User: A tryptophan stands out at this site on a bacterial toll/interleukin-1 receptor domain-containing protein. How does the minibinder meet it?

Target sequence: MKPIDIFFSYSHRDEAMRDELAAHLSSLRRSGLIHEWHDRLIPAGESWKHAIDVHLEKAHLVLVLVSADFIASNYCYEIEMKRALERREAGQAHVVPIIVRACDWHQTPLGALQALPKDAKPVAEWQSRDAAWTDVARGIRAVVEGLARP

Starting binder: MTEKEKNELELSELFRLAKKAKKKGDKKAYKKYYKQALAFAKKYLGIKEDDFNDIFTKFMALQ

Advisor: That is the target's Trp48, approached by the binder's first and third helices. The first also runs along the target loop from Ile42 to Ser47, while the third reaches target Tyr10, His12, Tyr75 and Glu80. All structures and binding effects here are computed, and none is measured.

User: What happens with Asp50Glu and Thr57Val in the binder's third helix?

Advisor: Asp50 touches target His12 and forms a salt bridge with Arg13; Thr57 rests against target Tyr10, His12 and Glu15. The variant is superior to the start by the score and becomes the best design so far. Glu50 keeps the bridge and hydrogen-bonds to His12, while Val57 keeps threonine's neighbors. Longer reach or a less polar surface could be responsible.

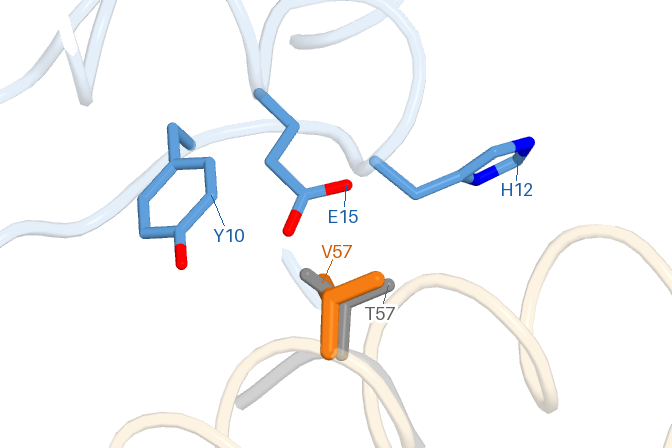
Thr57Val beside target Tyr10, His12 and Glu15, with the old side chain gray, the new one orange and target residues blue. In every panel, a dashed line is a polar contact in that particular model; the discussion ignores those that don't recur across predictions.

User: What about Leu9Val with Arg16Gln in the first helix?

Advisor: Leu9 touches target Ser47, and Arg16 hydrogen-bonds to the backbone of target Pro43 and Glu46. By the score, this variant is level with the best design so far, and neither swap is kept. Val9 meets Gly45 instead, and Gln16 only grazes Ile42. Either the lost bonds matter little or the swaps offset each other.

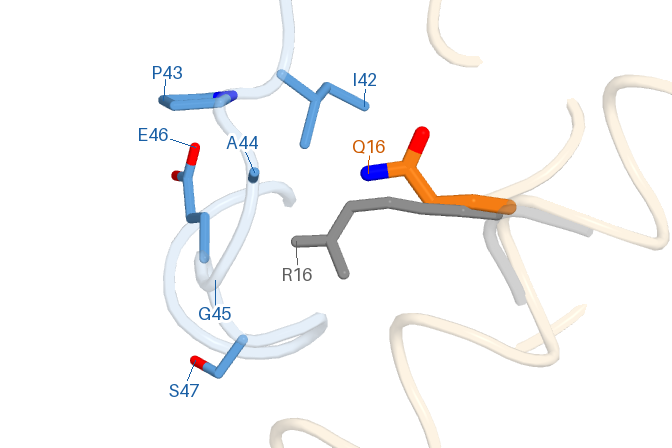
Arg16Gln beside the target loop from Ile42 to Ser47.

User: And Ser12Gly, Lys58Thr and Ala61Asn together?

Advisor: In the first helix, Ser12 bonds to the target's Trp48 backbone. In the third, Lys58 contacts target Tyr10 and Tyr75 and pairs with Glu80, while Ala61 hardly reaches the target. The combination is superior by the score, so all three stay. Gly12 makes little contact, but Thr58 nestles against target Phe7 and Ile52 and hydrogen-bonds to Glu80. Asn61 bonds to target Tyr10 and Glu15 and touches Arg18. Engaging these polar groups plausibly helps, though no swap is isolated.

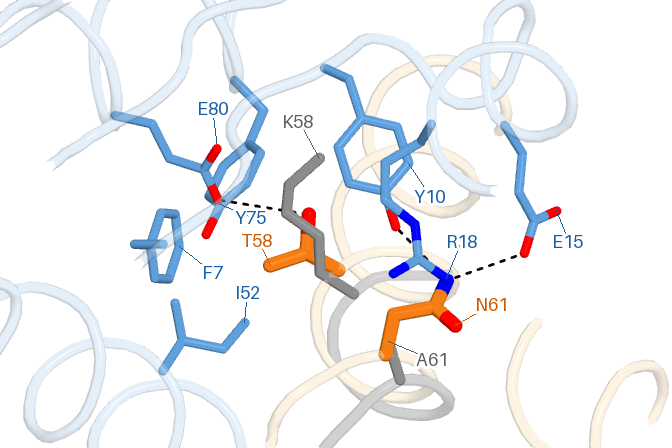
Lys58Thr and Ala61Asn among target Phe7, Tyr10, Glu15, Arg18, Ile52 and Glu80.

User: How do Asp51Gln and Thr58Asn fare?

Advisor: Asp51, in the third helix, bonds to the backbone of target Tyr75; Thr58 touches Phe7, Ile52 and Glu80. This pair is inferior by the score and is dropped. Gln51 loses the backbone bond, and Asn58 holds Glu80 and Ile52 but leaves Phe7. Either loss may contribute.

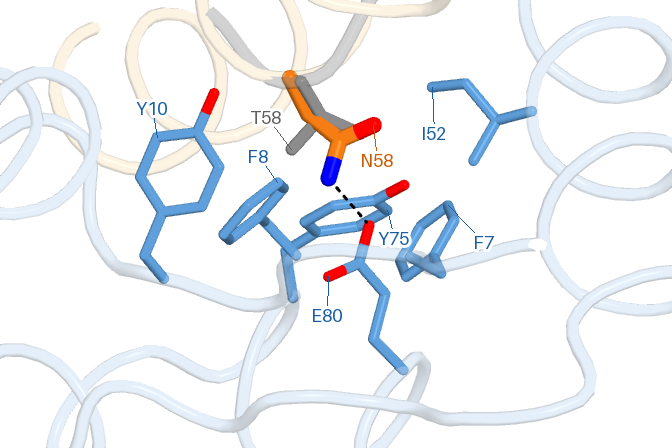
Thr58Asn near target Phe7, Ile52 and Glu80.

User: What comes of Glu8Asn, Glu13Gln, Asp54Val and Ile55Arg?

Advisor: In the first helix, Glu8 hydrogen-bonds to target Trp48 and Glu13 brushes Ala44. In the third, Asp54 bonds to target His12 and Ser73, and Ile55 lies against Trp48 and Tyr75. The variant is far inferior by the score and is discarded. No reliable binding arrangement emerges, so explanations are tentative: valine cannot make aspartate's side-chain bonds, and arginine brings charge to an aromatic patch.

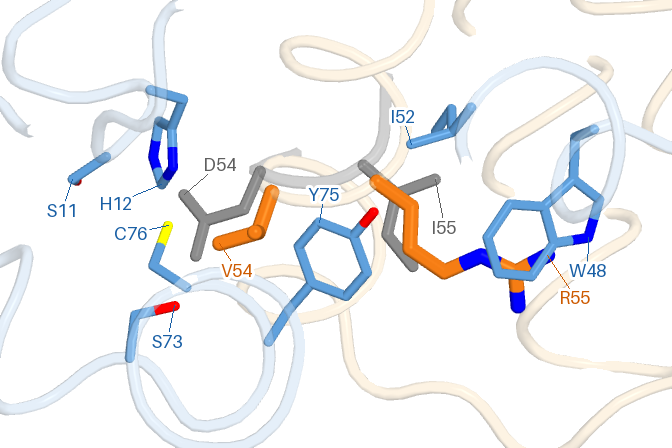
Asp54Val and Ile55Arg, laid onto the earlier design's pose, near target His12, Trp48, Ser73 and Tyr75.

User: Suppose the swaps are Glu8Lys, Lys23Tyr, Glu50Met and Asn53Glu?

Advisor: Glu8 bonds to target Trp48, and Lys23, further along the first helix, touches target Asp39. Glu50 skims target His12, which Asn53 also contacts. By the score the result is far inferior, and nothing carries forward. The binder cannot be placed with confidence. Reversing the charge beside Trp48 is one suspect among four changes.

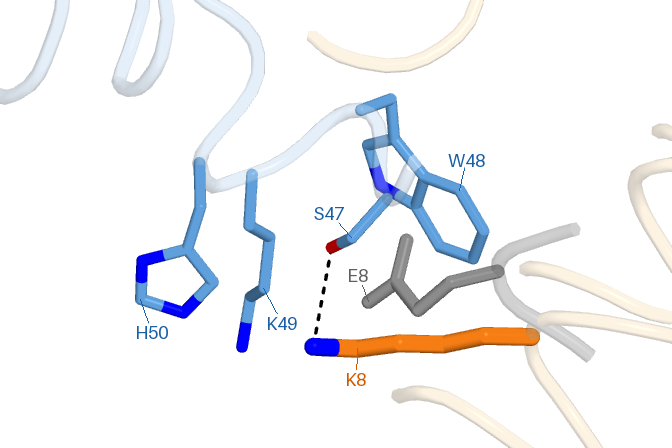
Glu8Lys near target Ser47, Trp48 and Lys49.

User: What if Val57Thr, Thr58Lys and Asn61Ala restore three starting residues?

Advisor: Val57 covers target Tyr10, His12 and Glu15, Thr58 bonds to Glu80, and Asn61 bonds to Tyr10 and Glu15. The reversal is far inferior by the score and is set aside. Lys58 regains its salt bridge, but Ala61 loses both hydrogen bonds and Thr57 lacks valine's backbone bond to Tyr10. This suggests the three displaced residues matter as a group, and that the bridge cannot replace them.

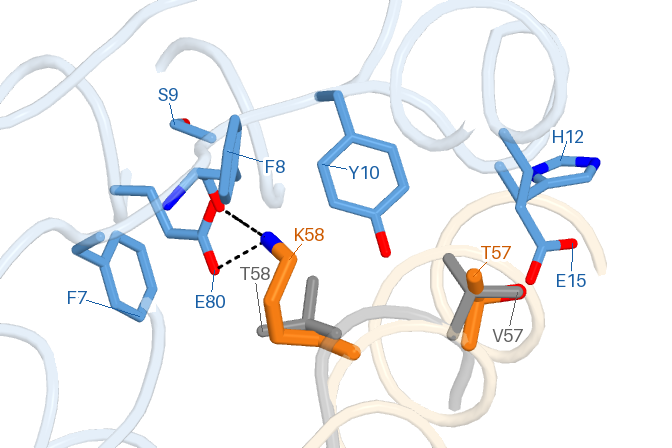
Thr58Lys and Val57Thr beside target Phe7, Tyr10, His12, Glu15 and Glu80.

User: How about Glu8Gly with Leu9Trp?

Advisor: Glu8 sits against target Trp48, and Leu9 spans target Gly45, Glu46 and Ser47. The score rates this variant far inferior, so it is not kept. Its placement on the target is uncertain. Glycine may loosen the helix and remove contact with Trp48, or tryptophan may crowd the loop.

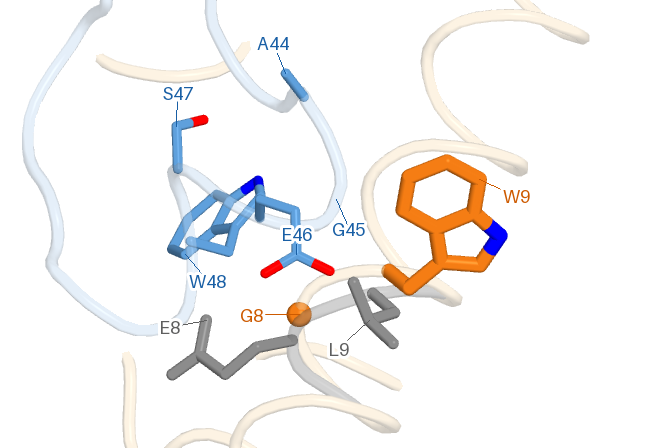
Leu9Trp and Glu8Gly beside the target stretch from Ala44 to Trp48.

User: And Leu9Val alone?

Advisor: Leu9 again starts against target Gly45, Glu46 and Ser47. This single swap is superior by the score and joins the best design so far. Val9 touches Gly45 and Ser47. Binder Glu8 trades its side-chain bond to Trp48 for a backbone-to-backbone one, and binder Glu13 bonds to the Gly45 backbone. A smaller side chain probably lets the helix settle against the loop. The earlier tie involved a different background and a second swap.

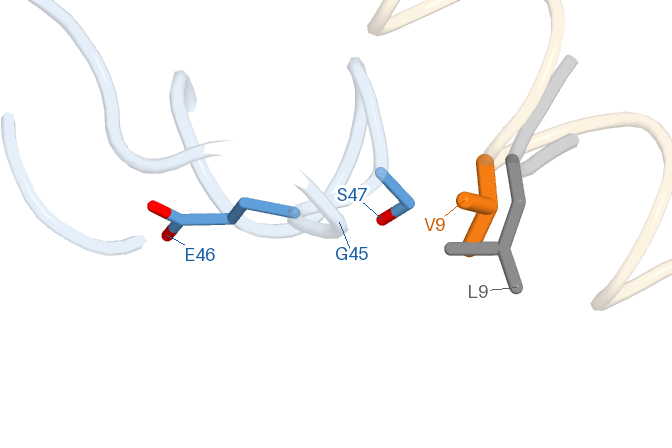
Leu9Val against target Gly45, Glu46 and Ser47.

User: What do Lys23Arg, Ile47Met and Asp54Gln do?

Advisor: Lys23 bonds to the backbone of target Asp39, Ile47 in a binder loop grazes target Trp48, and Asp54 bonds to His12 and Ser73. The variant is comparable by the score, and none of it is adopted. Arg23 still touches Asp39, and Met47 remains peripheral. Gln54 bonds to the backbone of target Tyr10 and His12, perhaps compensating for the aspartate bonds it loses.

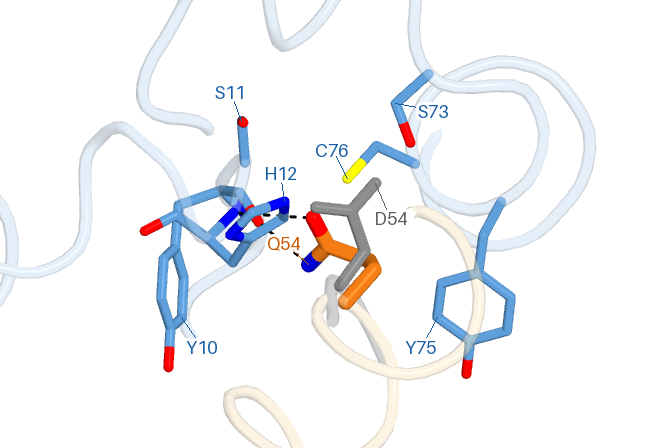
Asp54Gln among target Tyr10, Ser11, His12, Ser73, Tyr75 and Cys76.

User: What about Leu14Ile, Arg16Gln, Lys23Arg and Tyr34Lys?

Advisor: Leu14 in the first helix and Tyr34 in the second make no lasting target contact. Arg16 now touches target Ile42 and Ala44, and Lys23 holds Asp39. The set is superior by the score, and all four carry forward. Gln16 hydrogen-bonds to the backbone of target Ile42 and Pro43, while the other three stay off the target. An amide suits exposed backbone, but Gln16 lacked these bonds in its earlier setting, and effects on the binder's own fold could also count.

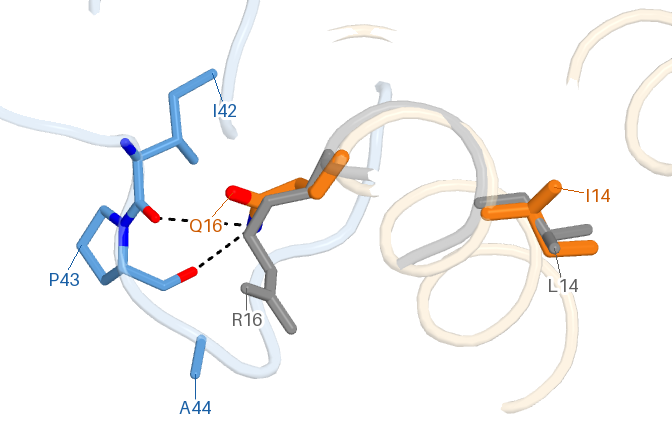
Arg16Gln and Leu14Ile, with target Ile42, Pro43 and Ala44.

User: How does a variant with Leu11Phe, Asn53Glu and Asp54Glu compare?

Advisor: Leu11, in the first helix, leans on target Trp48. Asn53 touches target His12, and Asp54 bonds to His12 and Ser73. By the score this is far inferior, and it is dropped. Phe11 and Glu53 keep the same partners, and Glu54 even adds a bond to target Ser11. Binder Glu8 loses its backbone bond to Trp48, possibly through crowding, but the contacts hardly explain so large a fall.

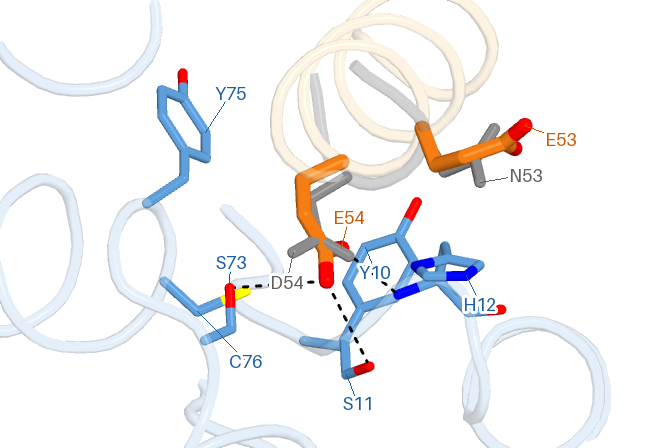
Asp54Glu and Asn53Glu near target Ser11, His12, Ser73 and Tyr75.

User: And Glu8Phe with Phe15Val?

Advisor: Both old residues lie against target Trp48 from the first helix, Glu8 adding its backbone bond. The pair proves far inferior by the score and is left behind. No dependable complex is predicted. Shrinking position 15 may uncover the tryptophan, though every variant replacing Glu8 shares this uncertain placement, always alongside other swaps.

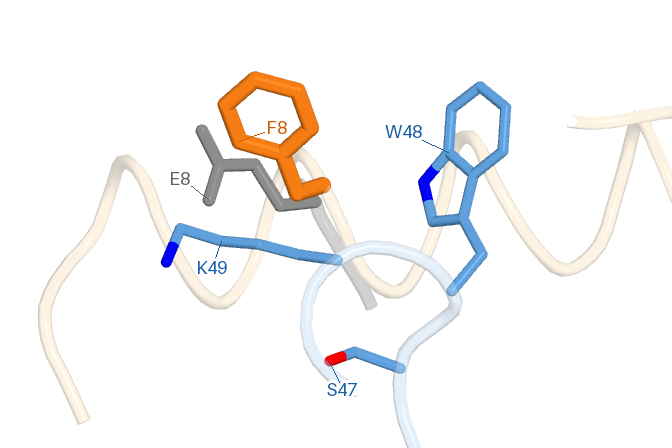
Glu8Phe near target Ser47, Trp48 and Lys49.

User: What happens with Lys22Arg and Glu50Arg?

Advisor: Lys22, in the first helix, scarcely reaches target Glu15, while Glu50 pairs with target Arg13. The variant is about equal by the score, leaving the best design so far unchanged. Arg50 gives up the salt bridge, but Arg22 forms one with target Asp39. One charge pair may offset the other.

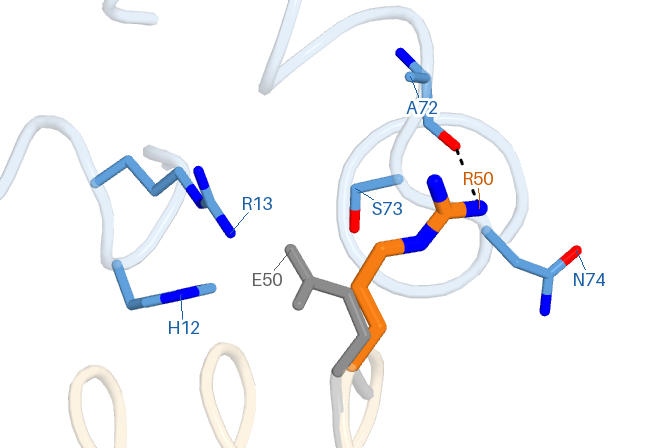
Glu50Arg near target His12, Arg13, Ala72 and Ser73.

User: What about Asp51Val, Asn53Asp, Asp54Asn and Ile55Leu?

Advisor: Asp51 now only brushes target Asn74 and Tyr75. Asn53 touches His12, Asp54 bonds to His12 and Ser73, and Ile55 contacts Trp48 and Tyr75. Far inferior by the score, this variant is discarded. Asp53 and Leu55 keep their partners, while Val51 leaves the target. Asn54 retains only its His12 backbone bond and contact, losing Ser73, Tyr75 and Cys76. That retreat may matter, since Gln54, also neutral, kept Tyr75 and Cys76 in a variant that tied.

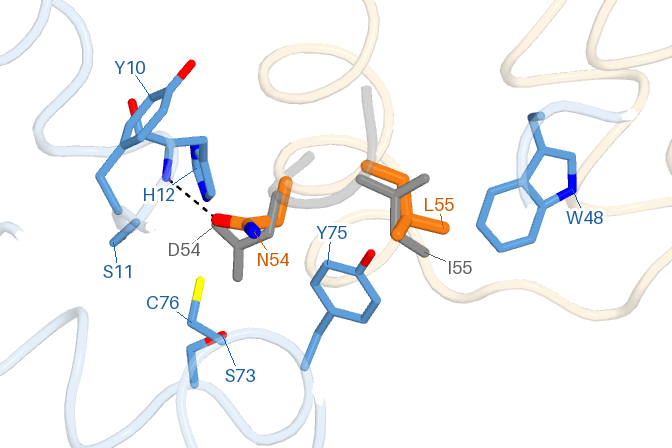
Asp54Asn and Ile55Leu near target His12, Trp48, Ser73, Tyr75 and Cys76.

User: And Asn53Glu, Ile55Arg, Thr58Ile and Gln63Glu?

Advisor: Asn53 touches target His12, Ile55 meets Trp48 and Tyr75, and Thr58 bonds to Glu80. At the binder's tail, Gln63 touches target Trp37 and bonds to the His38 backbone. This variant is far inferior by the score and is not kept. Glu53 and Arg55 keep their neighbors, but Ile58 and Glu63 lose the hydrogen bonds. Ile58 gains aromatic contacts, yet leaving Glu80 unpartnered and placing charge beside Trp48 may cost more.

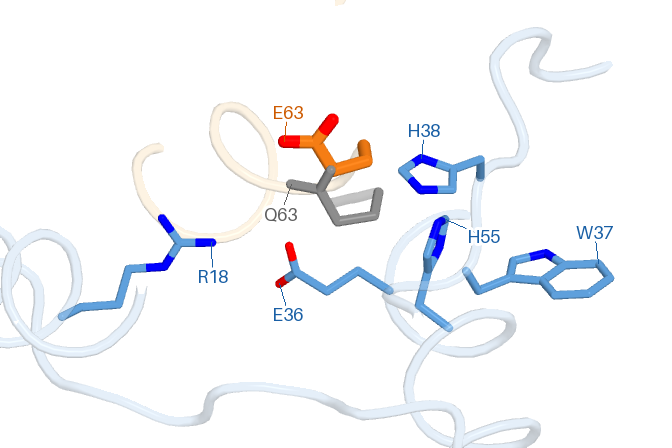
Gln63Glu near target Arg18, Trp37 and His38.

User: Which design is best overall?

Advisor: The one formed when Leu14Ile, Arg16Gln, Lys23Arg and Tyr34Lys join Leu9Val, Ser12Gly, Asp50Glu, Thr57Val, Lys58Thr and Ala61Asn. It is far superior to the start by the score, with a confidently predicted interface.

Final binder: MTEKEKNEVELGEIFQLAKKAKRKGDKKAYKKYKKQALAFAKKYLGIKEEDFNDIFVTFMNLQ

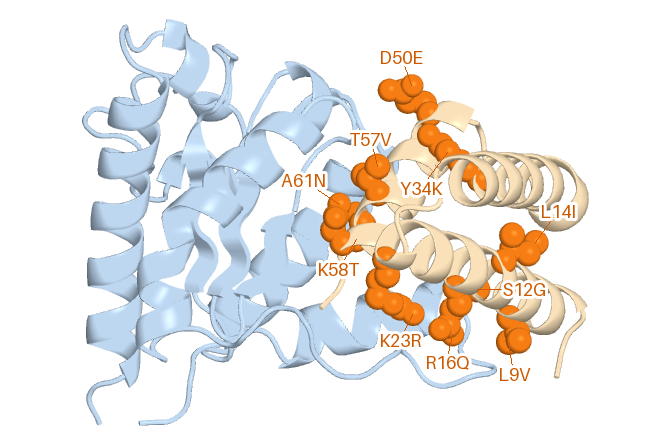
The whole final complex, target pale blue and binder pale orange, with side chains that differ from the start as orange spheres.

User: So what does this target want from a binder?

Advisor: The predictions favor surrounding target Trp48 with hydrophobic binder residues Leu11, Phe15, Ile55 and Phe59, with Glu8 alongside. Against the neighboring target loop, they favor compact Val9, the only swap tested alone, and accommodate an amide at 16 that bonds to backbone.

On the third helix, they favor a polar residue at 54 that reaches target His12, Tyr75 and Cys76, as aspartate does. They also favor the group of nonpolar Val57, small hydroxyl-bearing Thr58 facing Glu80, and Asn61 bonding to Tyr10 and Glu15. Binder Leu62 covers target Ala51, Ile52 and His55, while the salt bridge at 50 seems negotiable.

The changes to avoid are replacing Glu8, putting an acid at 53 or arginine at 55, and adding bulk at 9 or 11. Each appears only in far inferior variants, though always with other swaps, so its individual effect on predicted binding remains uncertain.